Researcher: The target is the bacterial RNA-binding protein Hfq.

Target sequence: MTNGRTLSARPRSEPDPVSSKDSRQANLQDAFLNLLRKNKVPVTMFLVKGVKLQGIVTWFDNFSILLRRDGQSQLVYKHAISTIMPGQPIDAEQFASQAGNKKQRLLQDVFLSRVSEVNVQVTMFLVNGVMLQGRIAAYDLFCMLLERDGFVQLAYKHAVSTIQPASPVDLTDDWEGDED

Starting binder: SPNFSEIELIALARYIYYVLVEVAESQGIDVAKEGMSINELLKWIMSLSYEERMEILKEDFPDSSDEQIRRLLELMPIVRKFLRENYGDDGFNQ

A model of the two together, with the target as the first chain:
Amino acid sequence: MTNGRTLSARPRSEPDPVSSKDSRQANLQDAFLNLLRKNKVPVTMFLVKGVKLQGIVTWFDNFSILLRRDGQSQLVYKHAISTIMPGQPIDAEQFASQAGNKKQRLLQDVFLSRVSEVNVQVTMFLVNGVMLQGRIAAYDLFCMLLERDGFVQLAYKHAVSTIQPASPVDLTDDWEGDED
Amino acid sequence: SPNFSEIELIALARYIYYVLVEVAESQGIDVAKEGMSINELLKWIMSLSYEERMEILKEDFPDSSDEQIRRLLELMPIVRKFLRENYGDDGFNQ
């Protein structure tokens, strides 16, 4: 008799007295989009299919962003977005406290934690063949914030194929102080 | 557009992967420890009733309307078909 994986199919969590239903694991994305909206920052939005859109973020929710240009609004689904680039410098340090997944689960979480801590330059290769360079200043569940020369670009993880650090990053951590 | 290009479907599949990782972890599934692929996550979520899927997603996305969640759920069979037709069980790099 084989014991299969123990995957729970329970549709909901057990009750918590004061549970955070807002898994602000998108803390970087929300803070970034709110800053763009509140300050009416002009942005260029690059879509996965290679199209550029320009305008001001006027509204967003979990799955979409409303972009306004010349009195016209258009709804852009986040799954269609590669990156969002403000047209002006933005201090990336203001997002650093919103970085990271609190509990590292995937190999990519370990990788991003290490790369961000070391602050090494990376090259990001997007699924559409575009290449970006900079430092990863912050990240969350869905996004990474790339910084270069005072400018920032929010990159959606779904649009990134590869992240290549400029220098080696130690990801192996099986040592328990073994010096033998 | 009404049709997705291959690049758009690849990005969509990764988007759905990250959504499902968050949802599965909220339900007590340790995705990293189990080594779950996008195909296994899709199999899990699509094995639930529609009402259960809505409830689970609304828990993680409480500010989203029922219509927004419904649209998200409609993307899952599209992704599953794309993965099956182009990558099989284990070929997709999520």

Modeller: All the structures and outcomes we discuss are computed predictions, not experimental measurements.

Researcher: Take binder tyrosine 15 to serine and glutamate 55 to glutamine. Tyr15 rests against target His79 and His158, while Glu55 has no lasting contact. Does this loosen the binder's hold?

Modeller: Yes, the predicted hold is much weaker, and no reliable binding arrangement emerges. Serine is probably too short to span both histidines, though the two substitutions cannot be separated.

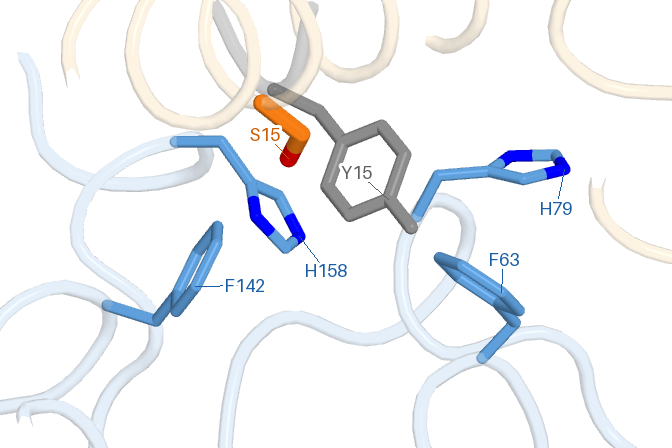
Tyrosine 15 to serine overlaid on the earlier pose, with the old side chain gray, the new one orange, and target residues including His79 and His158 blue. Throughout, dashed lines are the polar contacts of just the one model drawn; some don't hold up in repeat predictions, and the text doesn't count them.

Researcher: Would isoleucine 7 to threonine, glutamate 8 to leucine and tyrosine 15 to phenylalanine bind better or worse? Ile7 meets target Val127 and Asn128, Glu8 meets Lys49, and Tyr15 the histidines.

Modeller: Far worse in the prediction, with the binder's placement uncertain. Losing nonpolar surface, an acid near a lysine or the tyrosine hydroxyl could each contribute.

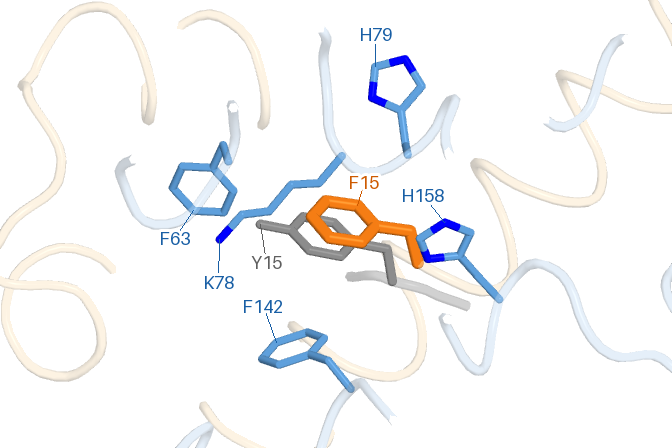
Tyrosine 15 to phenylalanine near target His79, Phe142 and His158.

Researcher: Do leucine 12 to isoleucine, alanine 32 to methionine and leucine 75 to proline destabilize the association? Leu12 contacts target His79, Leu75 grazes it, and Ala32 lies against target Arg105 and Leu106.

Modeller: Yes, the modelled association is much less stable. Ile12 and Met32 keep those partners, but the binder shifts, Ile7 leaves target Val127 and Asn128, and Ala11 leaves target His158. Pro75 makes no lasting contact and may distort the fourth helix.

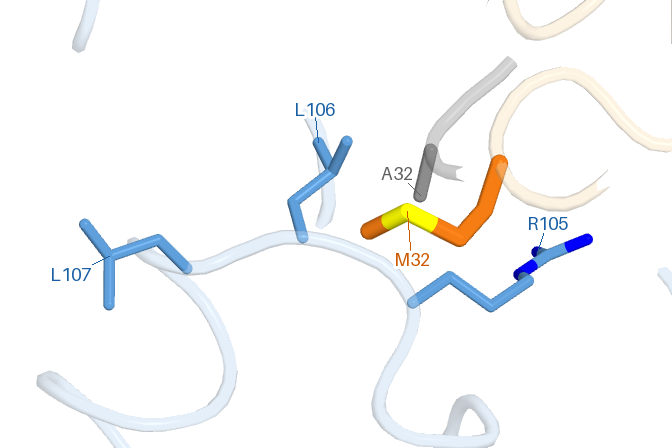
Alanine 32 to methionine beside target Arg105, Leu106 and Leu107.

Researcher: Glutamate 8 to glycine with methionine 36 to leucine: good or bad for binding? Of the two, only Glu8 reliably touches the target, at Lys49.

Modeller: Bad; predicted binding drops sharply, leaving no dependable pose. Glycine removes the charge and favors helices poorly, which may unsettle the first helix.

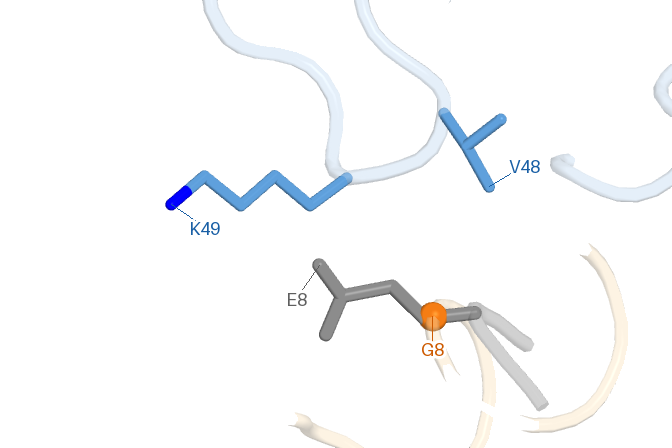
Glutamate 8 to glycine near target Val48 and Lys49.

Researcher: Do arginine 14 to phenylalanine and glutamate 22 to leucine weaken the hold? Arg14 lies along target His158, and Glu22 against target Leu141.

Modeller: Yes, the computed hold is greatly reduced, and the complex is poorly defined. Both substitutions remove flexible, charged side chains, which this surface may prefer despite its nonpolar patches.

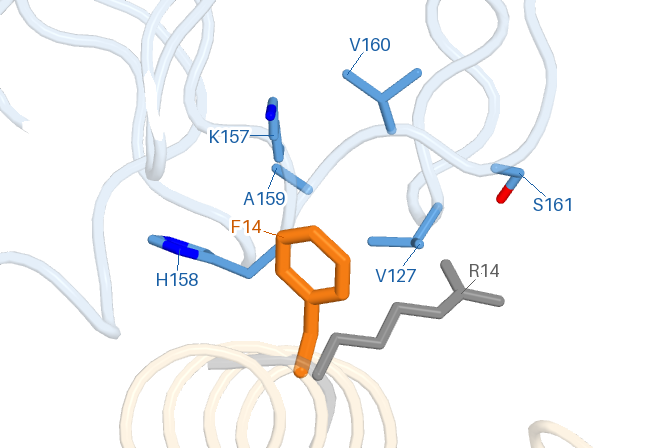
Arginine 14 to phenylalanine overlaid on the earlier pose, near target His158 and Val160.

Researcher: Is glutamate 8 to lysine with glutamate 52 to methionine better or worse? Glu8 adjoins target Lys49, and Glu52 has no regular partner.

Modeller: Much worse, by prediction, with no trustworthy placement. Repulsion between the lysines is plausible, but uncharged replacements also appear in poor variants, so losing the glutamate may matter more.

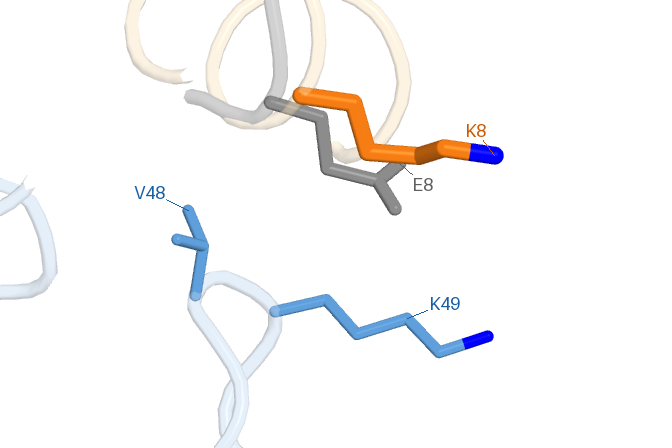
Glutamate 8 to lysine overlaid on the earlier pose, near target Val48 and Lys49.

Researcher: Do arginine 14 to glutamate and glutamate 52 to aspartate make the complex less stable? Only Arg14 has a consistent partner, target His158.

Modeller: Yes, predicted stability falls steeply and the pose is unresolved. The change at 52 is conservative, so I suspect the loss of arginine's reach and flat, positive tip.

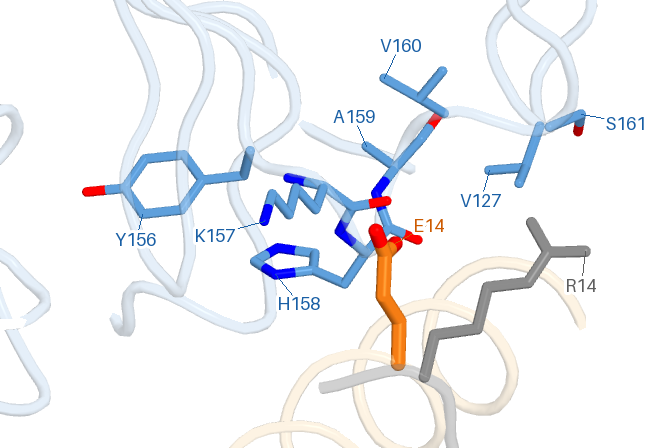
Arginine 14 to glutamate overlaid on the earlier pose, near target Lys157, His158 and Val160.

Researcher: Are isoleucine 10 to valine, glutamate 22 to lysine and isoleucine 29 to tyrosine good or bad? Ile10 brushes target Val127, Glu22 contacts target Leu141, and Ile29 has no stable contact.

Modeller: Neither; predicted binding holds about steady, and the working design stays. In a shifted pose, Lys22 touches target Leu141 and Phe142 and hydrogen-bonds to the backbone of target Arg24. Val10 and Tyr29 only graze the target. Position 22 may need a long, polar-tipped side chain more than a particular charge.

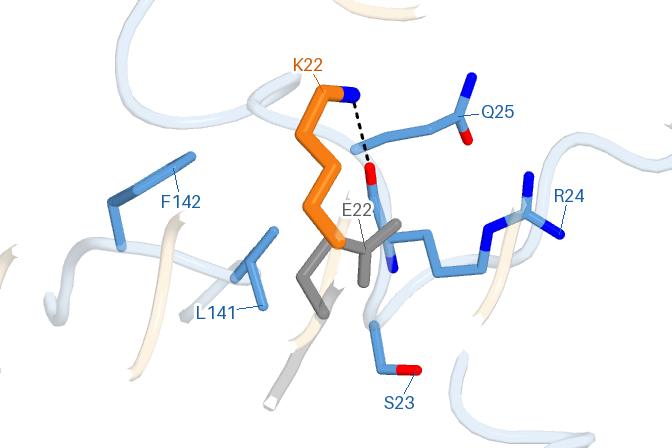
Glutamate 22 to lysine near target Arg24, Leu141 and Phe142.

Researcher: Do arginine 14 to lysine, tyrosine 15 to isoleucine and valine 31 to isoleucine reduce the hold? Arg14 and Tyr15 share target His158, Tyr15 also meets His79, and Val31 skims target Leu106.

Modeller: Yes, the modelled hold is far weaker, without a convincing pose. Keeping a positive charge at 14 and bulk at 15 is not enough here. The flat arginine and tyrosine groups may fit the histidine rings better.

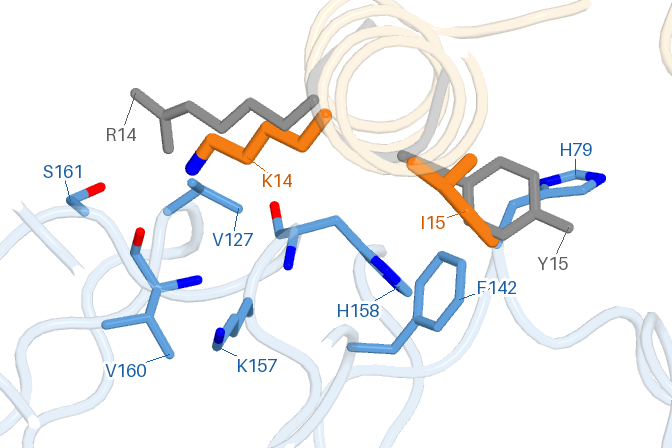
Tyrosine 15 to isoleucine and arginine 14 to lysine overlaid on the earlier pose, near target His79 and His158.

Researcher: Would leucine 12 to valine with alanine 32 to methionine bind better or worse? Leu12 meets target His79, and Ala32 meets target Arg105 and Leu106.

Modeller: Far worse, as computed. Both keep their partners, Met32 adds target Leu107, and binder Tyr18 and Val21 reach target Leu106. However, the pose moves and binder Ile69 loses target Phe63. As in the earlier Met32 variant, either bulk at 32 or branching near the backbone at 12 may displace the binder.

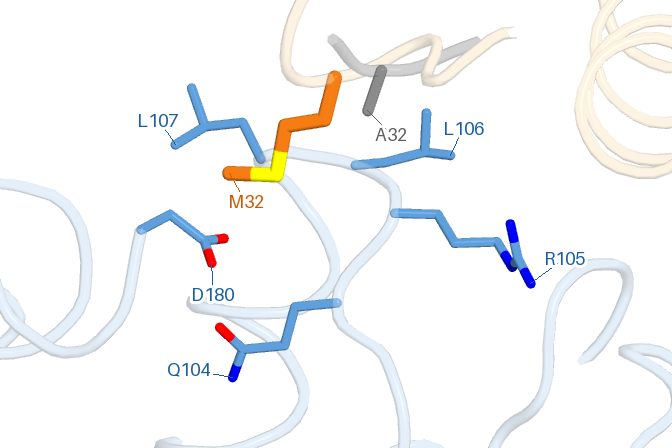
Alanine 32 to methionine among target Arg105, Leu106 and Leu107.

Researcher: Do tyrosine 17 to leucine and glutamate 52 to isoleucine destabilize the association? Tyr17 lightly touches target Leu106, and Glu52 has no regular partner.

Modeller: Yes, it is predicted to be much less stable. Leu17 loses its contact and Ile52 grazes target Ala9. Binder Tyr18 gains target Leu106 and binder Phe61 a backbone hydrogen bond to target Asn62, while Ala32 loses target Leu106 and Ile69 loses target Phe63. These exchanges hardly explain so large a drop.

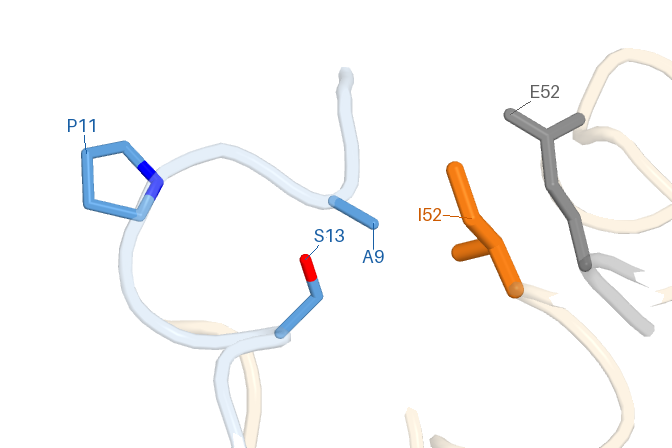
Glutamate 52 to isoleucine near target Ala9, Pro11 and Ser13.

Researcher: Glutamate 55 to arginine with isoleucine 56 to alanine: good or bad? Neither original residue consistently touches the target.

Modeller: Neither; expected binding is about the same, so they are not carried forward. The binder shifts and its Val21 reaches target Leu106. Both new residues remain off the interface, which probably explains the tolerance.

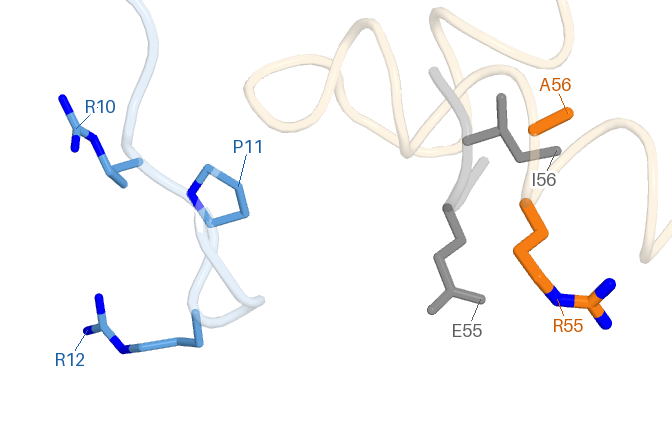
Glutamate 55 to arginine and isoleucine 56 to alanine, with target Arg10, Pro11 and Arg12.

Researcher: Do valine 19 to isoleucine, aspartate 60 to glycine and methionine 76 to glutamine weaken the hold? Only Val19 has a lasting contact, with target Phe142.

Modeller: No, the predicted hold becomes firmer, and all three enter the working design. Ile19 touches target Phe63 as well as Phe142, and the shifted pose gives binder Val31 a backbone hydrogen bond to target Gln104. Isoleucine's extra carbon may fill space between the rings, although Gly60 and Gln76 could help without touching the target.

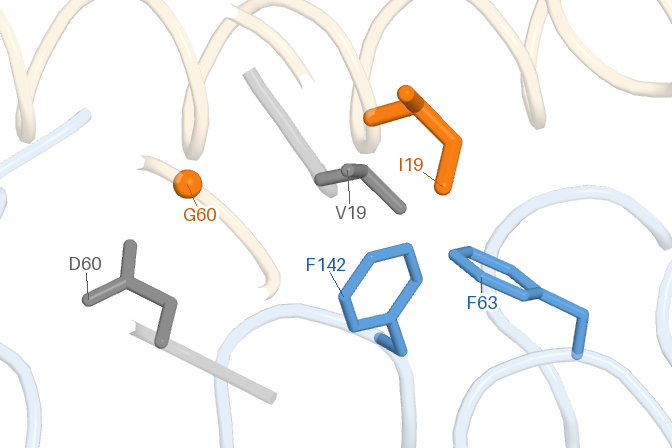
Valine 19 to isoleucine and aspartate 60 to glycine, with target Phe63 and Phe142.

Researcher: Is glutamate 8 to methionine with alanine 11 to asparagine better or worse than that design? Glu8 meets target Lys49, and Ala11 nestles against target Val48 and His158.

Modeller: Predicted binding is far worse, and the binder has no reliable position. The acid is gone again, and polar asparagine may crowd a snug site.

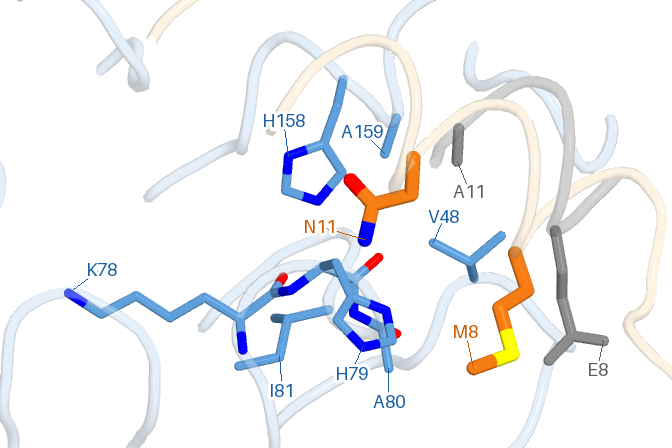
Alanine 11 to asparagine and glutamate 8 to methionine overlaid on the earlier pose, near target Val48, His79 and His158.

Researcher: Do phenylalanine 4 to tyrosine, leucine 12 to isoleucine and phenylalanine 61 to valine lower stability? Phe4 grazes target His79, Leu12 rests on it, and Phe61 covers target Asn62, Phe63 and Phe142.

Modeller: Yes, computed stability falls a long way, with no clear pose. Valine probably cannot cover the aromatic patch as phenylalanine does, though Ile12 also recurs from another poor variant.

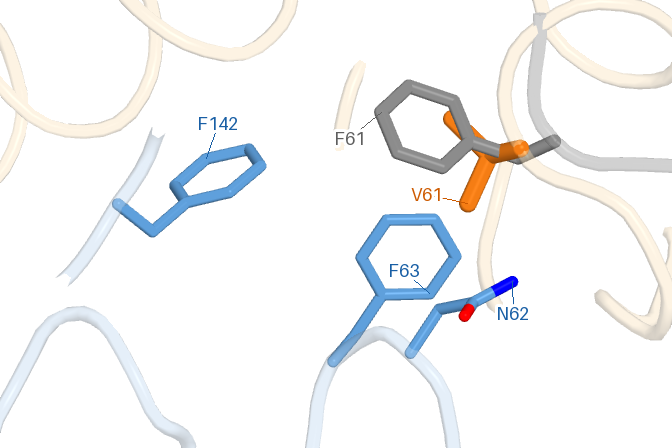
Phenylalanine 61 to valine overlaid on the earlier pose, near target Asn62, Phe63 and Phe142.

Researcher: Isoleucine 7 to phenylalanine with tyrosine 18 to methionine: good or bad? Ile7 contacts target Val127 and Asn128. Tyr18 hydrogen-bonds to target Gln108 and lies against it, Leu141, Phe142 and Lys157.

Modeller: Bad; predicted binding drops. Phe7 keeps its partners, while Met18 gains target His158 but loses Gln108 and Leu141. The pose shifts, parting Ile19 from target Phe63 and breaking Val31's hydrogen bond. Methionine lacks tyrosine's ring and hydroxyl, a likely cost.

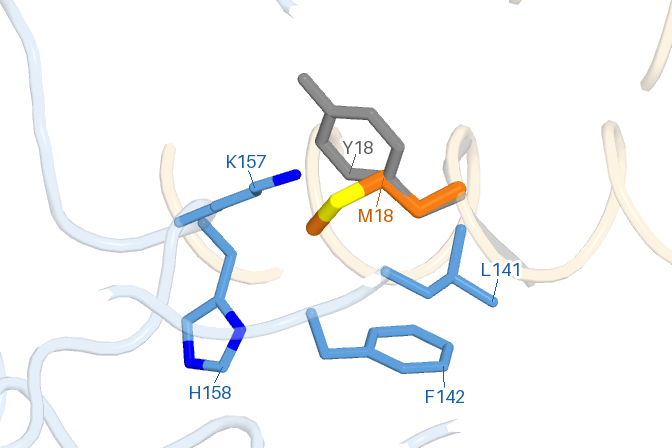
Tyrosine 18 to methionine near target Phe142, Lys157 and His158, with the old binder overlaid on the new pose.

Researcher: Do arginine 71 to tyrosine and leucine 72 to isoleucine reduce the hold? Arg71 lies against target Tyr77 and hydrogen-bonds to it, and Leu72 contacts target Phe63.

Modeller: No, the modelled hold strengthens, and both join the working design. Tyr71 touches target Tyr77 and His79, now hydrogen-bonding to His79, while Ile72 retains Phe63. As the pose adjusts, binder Gln68 settles against target Asp61, though Ser64 leaves target Phe63 and Val31 loses its hydrogen bond. A ring bridging two target rings plausibly helps, but isoleucine may share the credit.

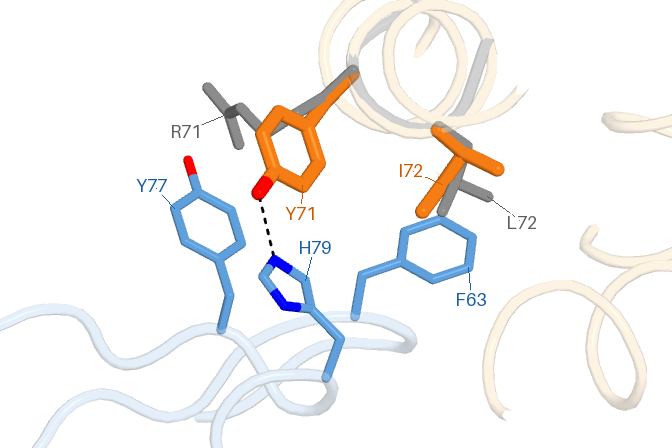
Arginine 71 to tyrosine and leucine 72 to isoleucine near target Phe63, Tyr77 and His79, with the old binder overlaid on the new pose.

Researcher: Would alanine 11 to leucine, glutamate 25 to glutamine and glutamate 59 to valine bind better or worse? Ala11 meets target Val48 and His158, Glu25 forms a salt bridge with target Arg105, and Glu59 has no regular contact.

Modeller: Far worse, by prediction. Leu11 trades target His158 for Val127, Gln25 loses Arg105, and Val59 brushes target Asp16. The binder shifts, gaining a salt bridge from Glu8 to target Lys49 and a hydrogen bond from Arg14 to the His158 backbone, but Phe4 leaves target His79 and Tyr17 leaves target Leu106. Crowding at 11 and the lost charge at 25 are both plausible causes.

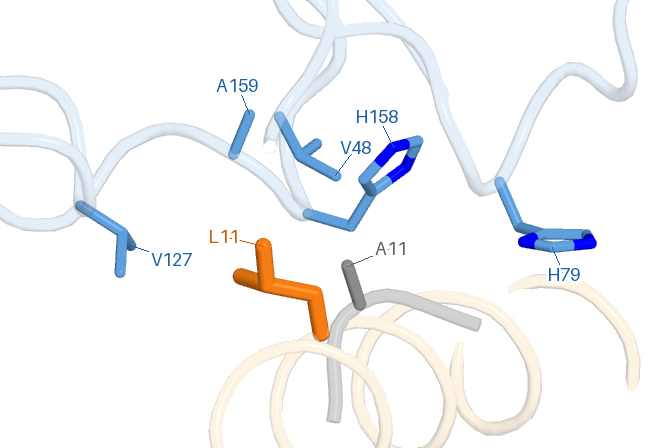
Alanine 11 to leucine near target Val48, Val127 and His158.

Researcher: Which design is best overall?

Modeller: The one carrying Ile19, Gly60, Tyr71, Ile72 and Gln76. It is predicted to bind far better than the start, with a confidently modelled interface.

Final sequence: SPNFSEIELIALARYIYYILVEVAESQGIDVAKEGMSINELLKWIMSLSYEERMEILKEGFPDSSDEQIRYILELQPIVRKFLRENYGDDGFNQ

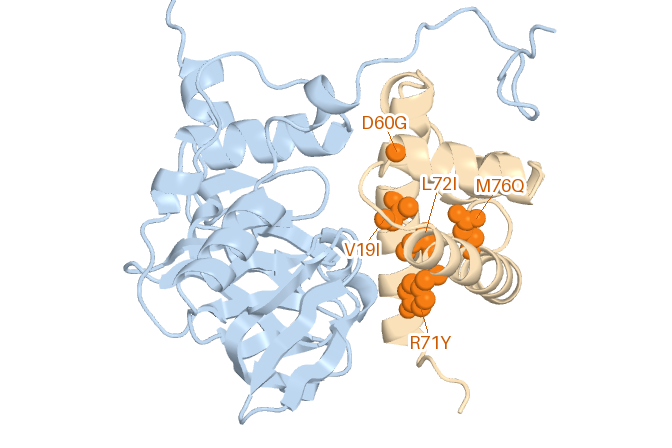
The whole final complex, with the target pale blue, the binder pale orange and side chains that differ from the start as orange spheres.

Researcher: What does Hfq want from a binder?

Modeller: The predictions favor a first helix with small Ala11, long Arg14 and aromatic Tyr15 around target His158, Leu12 against target His79, and Tyr18 hydrogen-bonding to target Gln108. They favor nonpolar cover for target Phe63 from binder Ile19, Phe61, Ile69 and Ile72, with the first two also reaching Phe142, and Tyr71 across target Tyr77 and His79. Acidic Glu8 and Glu25 suit target Lys49 and Arg105.

They disfavor enlarging binder positions 11 or 32, replacing Leu12 with valine or isoleucine, removing those acids, Arg14 or the interface rings, and putting proline in the fourth helix. Every variant combines substitutions, so each of these preferences remains an inference.